Client: The target is a DUF2383 domain-containing protein from Bacteroidota.

Target sequence: MEDLKKTAEVLNDLIRINNDRIAGYEKAIAELPVADVDLKALFNSLIEQSERLKTELQQHISAWENKVEDETTTSGKVYRMWMDVKQTFAMDDRKAVLESCEYGEDAAQKAYREAEKEEDITTPARALIANQKTQLRASHDHIKQLRDREKVG

Starting binder: SDAELDALEAEILERARNQSGPSSELADLIEDLAEKIMERLGGDPAAAIARLERLADIVDEIPGGLLTVYDLFRLRWRMAFYIDILENQ

The two are predicted to dock like this:
Amino acid sequence: MEDLKKTAEVLNDLIRINNDRIAGYEKAIAELPVADVDLKALFNSLIEQSERLKTELQQHISAWENKVEDETTTSGKVYRMWMDVKQTFAMDDRKAVLESCEYGEDAAQKAYREAEKEEDITTPARALIANQKTQLRASHDHIKQLRDREKVG
Amino acid sequence: SDAELDALEAEILERARNQSGPSSELADLIEDLAEKIMERLGGDPAAAIARLERLADIVDEIPGGLLTVYDLFRLRWRMAFYIDILENQ
């Protein structure tokens, strides 16, 4: 009983993280110049990735208990964090976007590690979290590689 | 204005010592301090970065269970983003 309630709390937190990741990449796409079609395509694939991860988390919660009440935090403030640059004063758009994305990806990795370590969650939920962490690690490493390429020039 | 930032920092530390379970109010206080650092010290990037790095250390030292997984995510992202802005001025 306690494991199911804690599991729902943790999985709902991961859903919120994926929502913020989606919003972040949507904003990143909006800030990129038209010529950055490669990054826009990548960011769209990462949005699709987070949509799939959310569905897996939601289905997992539904499979165990359909209506576990969850005390949620306000998520609106995170949306304001995503690069706040004016169109005419965009810093190095591609570099600045990739740096902000890498910081978000790094924070998501840390959050998934914290969630995976939670003692009071179910074994199937831990396995799901570990699997999603691995998928997100690959995406993180790709973004980091692109960011590092921009630092060199 | 340093006194105001110090007072908020002290309030965060006091709440973390006395809190028995997770609270988004603690996360909101931390976020408020990060915003005020940018508002008050943004014109002195080195000072602002030093304050933000200290705040990040405080977040990492807060006992487990006092901040939710989501709150840790949003706080860490915000502080890293602010430091990046200051470093690229």

Consultant: Every structure and effect discussed here is a model's prediction, untested by experiment.

Client: The first mutant combines Y70→Q, A80→M and F81→V in the binder. What happens?

Consultant: Y70 lies against target D13, R16, I17 and D20, hydrogen-bonding to D20. A80 has no steady contact, and F81 grazes target M81, D84, S100 and Y103. The calculation strongly disfavors the mutant and finds no reliable binding position. Any of the three swaps could be responsible.

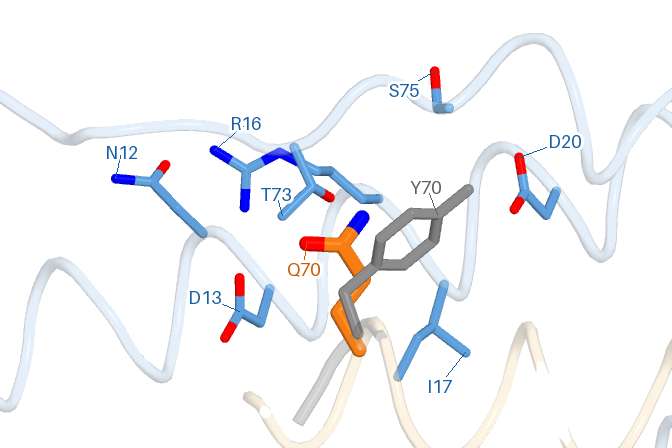
Y70→Q overlaid on the starting pose near target D13, R16, I17 and D20, with the old side chain gray, the new orange and target residues blue. Dashes in these pictures mark polar contacts in a single prediction; the description keeps to bonds found in a majority of the models.

Client: And Y70→S alone, at that same tyrosine?

Consultant: It is predicted to destabilize the complex greatly, leaving the binder's placement uncertain. Serine keeps a hydroxyl, but is probably too short to reach target D20 or cover I17.

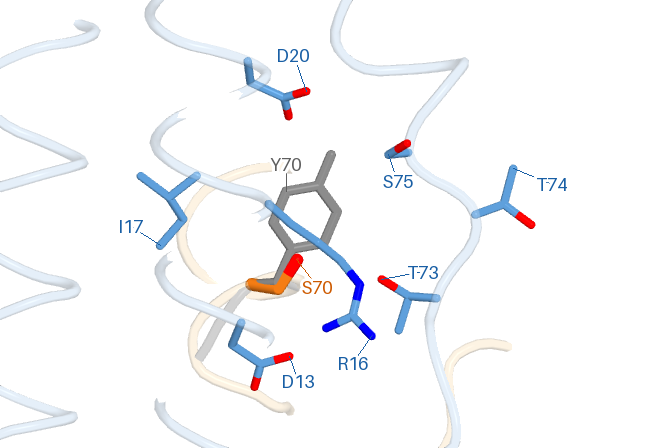
Y70→S overlaid on the starting pose, near target I17 and D20.

Client: What about D71→A, F73→Y and F81→Y?

Consultant: D71 has no regular partner and F81 is peripheral, while F73 nestles among target I17, A107, A108 and A111. The set is heavily disfavored, with no dependable pose. A hydroxyl may suit that nonpolar patch poorly, though F73→Y isn't isolated.

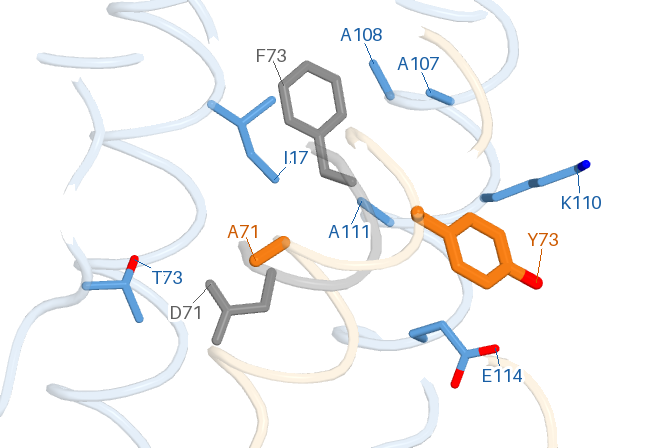
F73→Y and D71→A overlaid on the starting pose, near target I17, A107 and A111.

Client: How does Y70→L do?

Consultant: It replaces the ring spanning target D13 to D20, and the predicted destabilization is large. No convincing pose emerges. Leucine is hydrophobic but lacks the flat ring and hydroxyl, so greasiness alone seems insufficient.

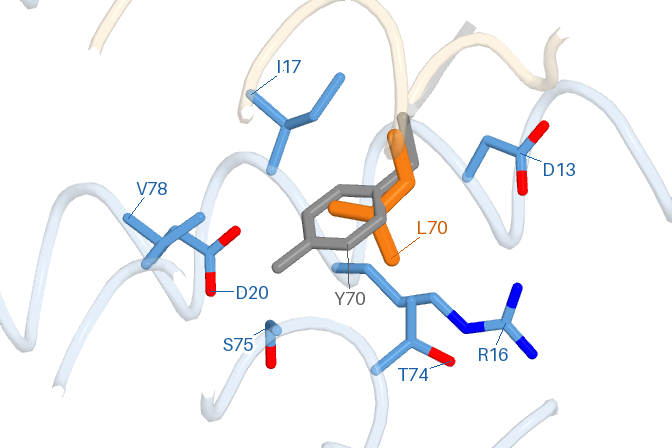
Y70→L beside target D13, R16, I17 and D20.

Client: And A80→E?

Consultant: A80, on binder helix 4, has no lasting target contact. The calculation strongly disfavors the swap and cannot place the binder confidently. The contacts don't explain this; perhaps a larger, charged group doesn't fit there.

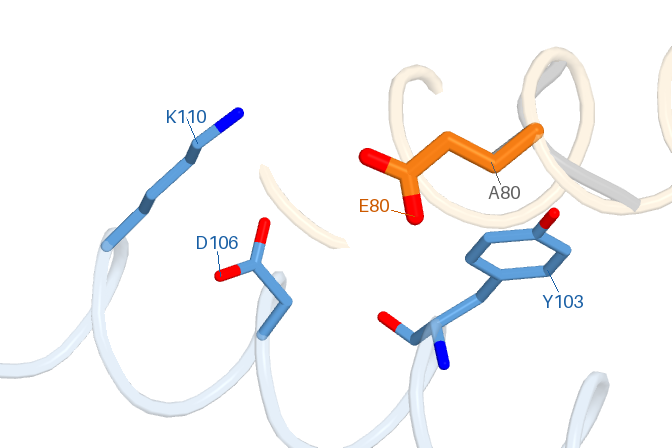
A80→E overlaid on the starting pose, near target Y103, D106 and K110.

Client: What do Y70→M, R76→M and W77→R give?

Consultant: Besides Y70, these replace R76, which brushes target K110 and E114, and W77, which rests on target M81, W82, Y103, G104 and A107. The mutant is predicted to destabilize the complex severely, without a trustworthy pose. Losing two rings and putting charge on a nonpolar surface are both plausible causes.

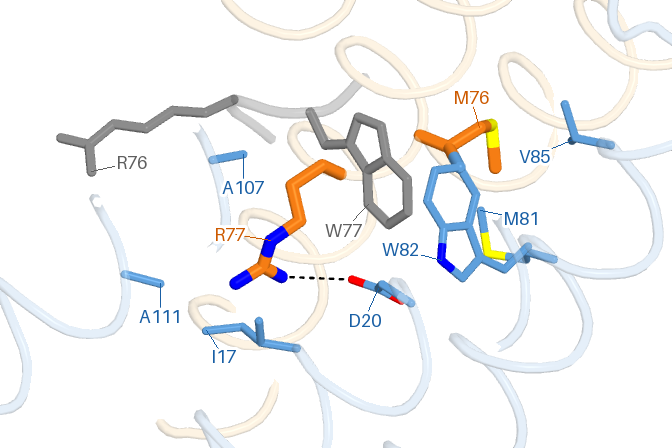
W77→R and R76→M, with target M81, W82 and A107.

Client: How about A56→T, R76→Y and N88→H?

Consultant: A56 has no steady contact, R76 skims target K110 and E114, and N88 skims target E99. The calculation strongly favors this mutant, which becomes the current lead. Y76 packs against target K110, while T56 and H88 contact little or nothing. Binder Y70 gains a backbone hydrogen bond to target D13, and binder L72 meets target E114, although salt bridges from binder E31 and E35 disappear. Trading a positive charge for a ring beside a lysine may help, but the three swaps share the credit.

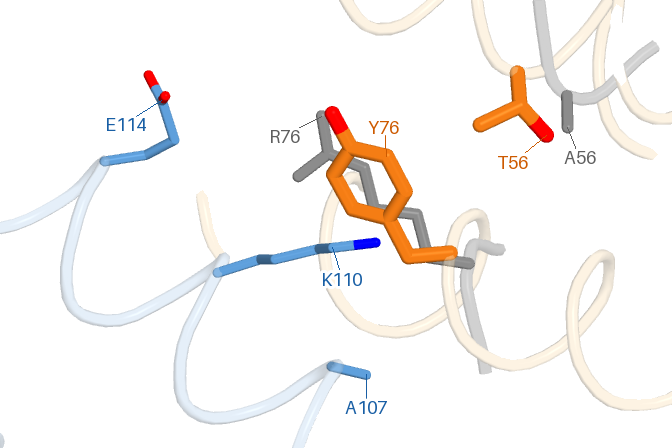
R76→Y and A56→T, with target A107, K110 and E114.

Client: From that lead, what about V69→A, Y76→Q and I85→R?

Consultant: V69 sits against target D13, A111 and A115, with a backbone hydrogen bond to D13. Y76 leans on target K110, and I85 has no regular partner. A large destabilization is predicted. Q76 still reaches that lysine and R85 finds no partner, but A69 only grazes its neighbors, and the backbone bonds from binder positions 69 and 70 are lost. Alanine probably underfills the site.

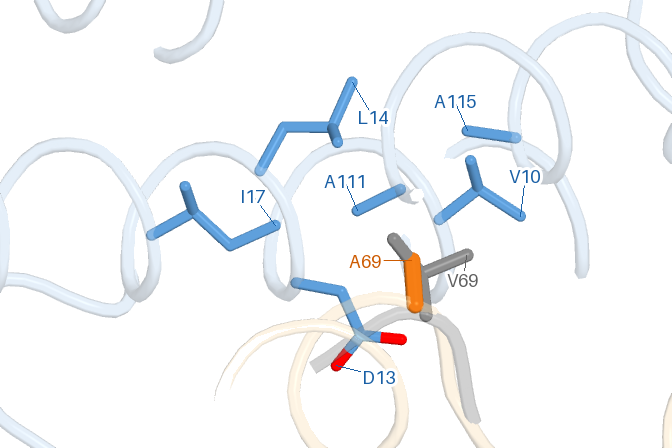
V69→A among target D13, I17, A111 and A115.

Client: And D28→A, F73→L and R78→I?

Consultant: In the current lead, D28 has no steady contact, F73 touches target I17, D20, A107 and A108, and R78 sits near the like-charged target R80. The combination is strongly disfavored and yields no reliable pose. Any relief from repulsion may be outweighed by losing the ring.

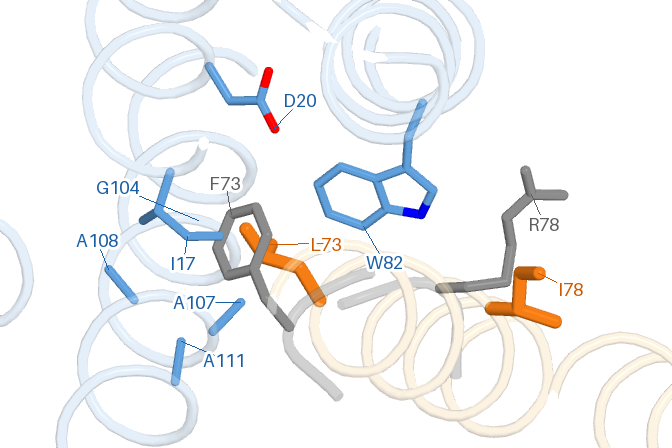
F73→L and R78→I, with target I17, D20, A107 and A108.

Client: What follows from P22→E, F73→V and F81→L?

Consultant: Loop residue P22 has no regular partner, F73 occupies the patch by target I17, and F81 now brushes target Q87 and T88. These swaps are predicted to destabilize the complex substantially. The binder shifts: V73 contacts target A107, K110 and A111, L81 meets target V85, and E22 stays unengaged. Binder Y70 also loses its backbone bond. Valine may be too short to bridge across to target I17.

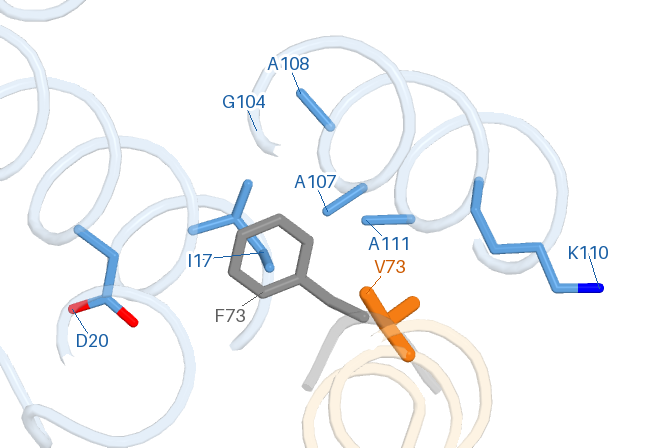
F73→V among target I17, A107, K110 and A111.

Client: What about D84→V?

Consultant: Binder D84 packs against and hydrogen-bonds to target Y103, close to the negative target E99. The swap is predicted to stabilize the complex, making this the current lead. V84 keeps the packing without the hydrogen bond, and binder W77 loses touch with target W82. Removing the charge repulsion likely outweighs those losses.

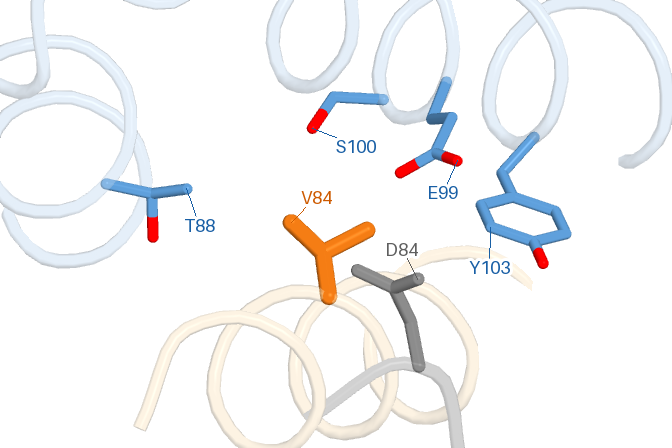
D84→V beside target E99 and Y103.

Client: And T68→V, Y70→Q and F73→M?

Consultant: T68, in a loop, grazes target D13, while Y70 and F73 both cover target I17 and D20. The calculation disfavors this by a wide margin, with no credible pose. Flexible chains probably can't replace the two rings, though their effects aren't separable.

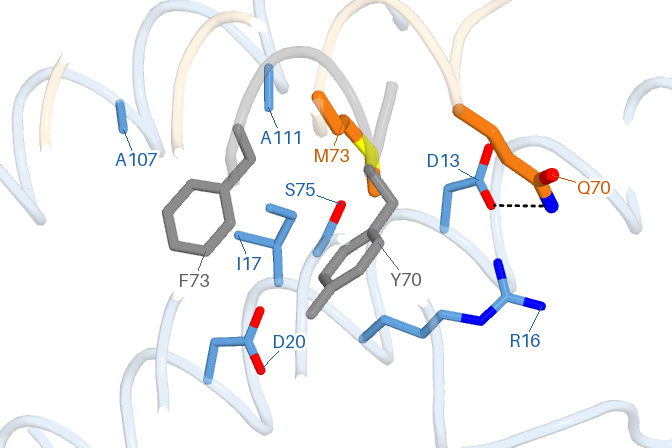
F73→M and Y70→Q near target I17, D20 and A107.

Client: What does F73→W do alone?

Consultant: F73 contacts target I17, D20, A107 and A108. The swap is predicted to destabilize the complex. Tryptophan keeps those partners and adds target V78, but binder Y70 loses its backbone bond to target D13. The bigger ring may nudge its neighbor out of place.

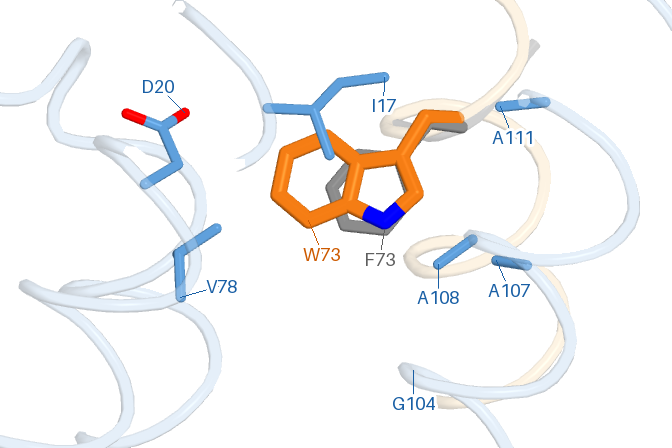
F73→W among target I17, D20, V78 and A107.

Client: How do T68→S, Y70→F and W77→Y fare?

Consultant: T68 skims target D13, Y70 hydrogen-bonds to target D13 and D20, and W77 now rests on target M81 and G104. The mutant is strongly disfavored. S68 changes little, and Y77 keeps those partners while taking up target A107, which binder Y76 loses. F70 retains the backbone bond but no longer engages target D20. That suggests the hydroxyl matters, though W77→Y could contribute.

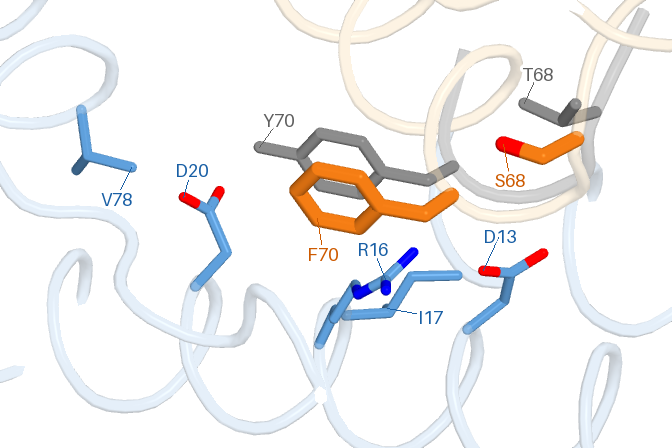
Y70→F and T68→S near target D13, R16, I17 and D20.

Client: What about P22→R, V69→I and A80→G?

Consultant: P22 has no steady contact, V69 touches target D13, A111 and A115, and A80 now packs against target Y103. The calculation favors the trio, and it becomes the current lead. R22 forms a salt bridge with target E118, despite nearing target K6. I69 adds target E114, while G80 withdraws from Y103. Binder W77 gains that tyrosine and a hydrogen bond to the target's S100 backbone. Fuller packing and the new charge pair may both help, but no swap is isolated.

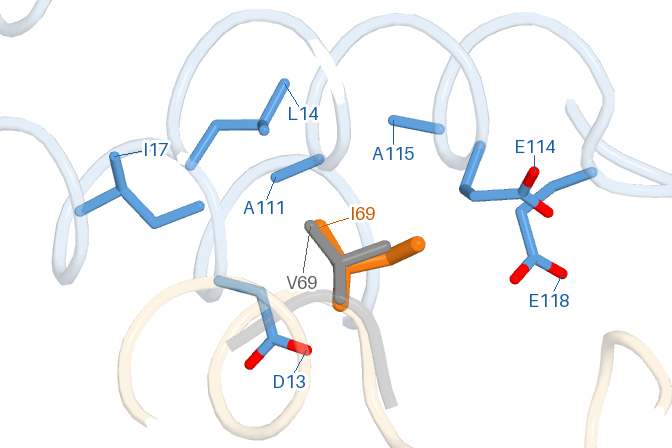
V69→I among target D13, A111, E114 and A115.

Client: And M38→R?

Consultant: M38, on binder helix 2, has no regular partner. Predicted stability is essentially unchanged, so the current lead stays. R38 makes a salt bridge with target D84, and binder W77 picks up target V78. An exposed charge pair may barely repay the cost of shedding water.

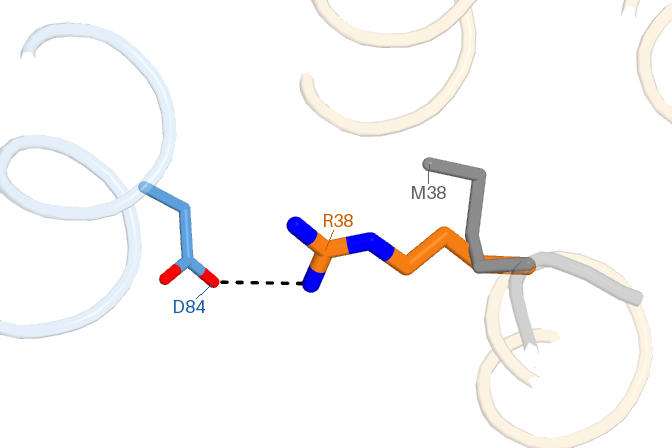
M38→R beside target D84.

Client: Which design comes out best overall?

Consultant: The one carrying P22→R, A56→T, V69→I, R76→Y, A80→G, D84→V and N88→H. The calculation strongly favors it over the start and models its interface confidently.

Final binder: SDAELDALEAEILERARNQSGRSSELADLIEDLAEKIMERLGGDPAAAIARLERLTDIVDEIPGGLLTIYDLFRLYWRMGFYIVILEHQ

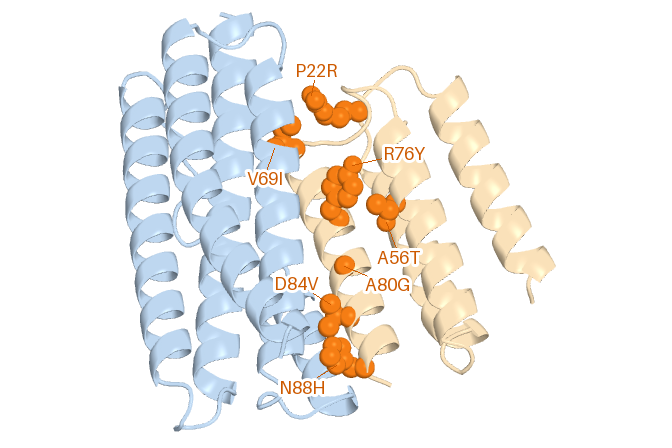
The final complex, with the target pale blue, the binder pale orange and changed side chains as orange spheres.

Client: So what does this target want?

Consultant: The predictions favor a largely nonpolar face on binder helix 4. Tyrosine at 70 covers target I17 and hydrogen-bonds to D20, while phenylalanine at 73 bridges target I17 and A107. Tryptophan at 77 lies over target M81 and G104, although it was never swapped alone. Position 84 prefers valine to an acid beside target E99. With evidence only from combined swaps, they also favor isoleucine at 69, tyrosine at 76 and arginine at 22. Position 80 seems best kept small.

They disfavor replacing Y70, shrinking or enlarging F73, and putting glutamate at 80. An added salt bridge at the rim brings no assured gain, and designs that lose the backbone bond from binder Y70 to target D13 consistently fare worse in the calculation.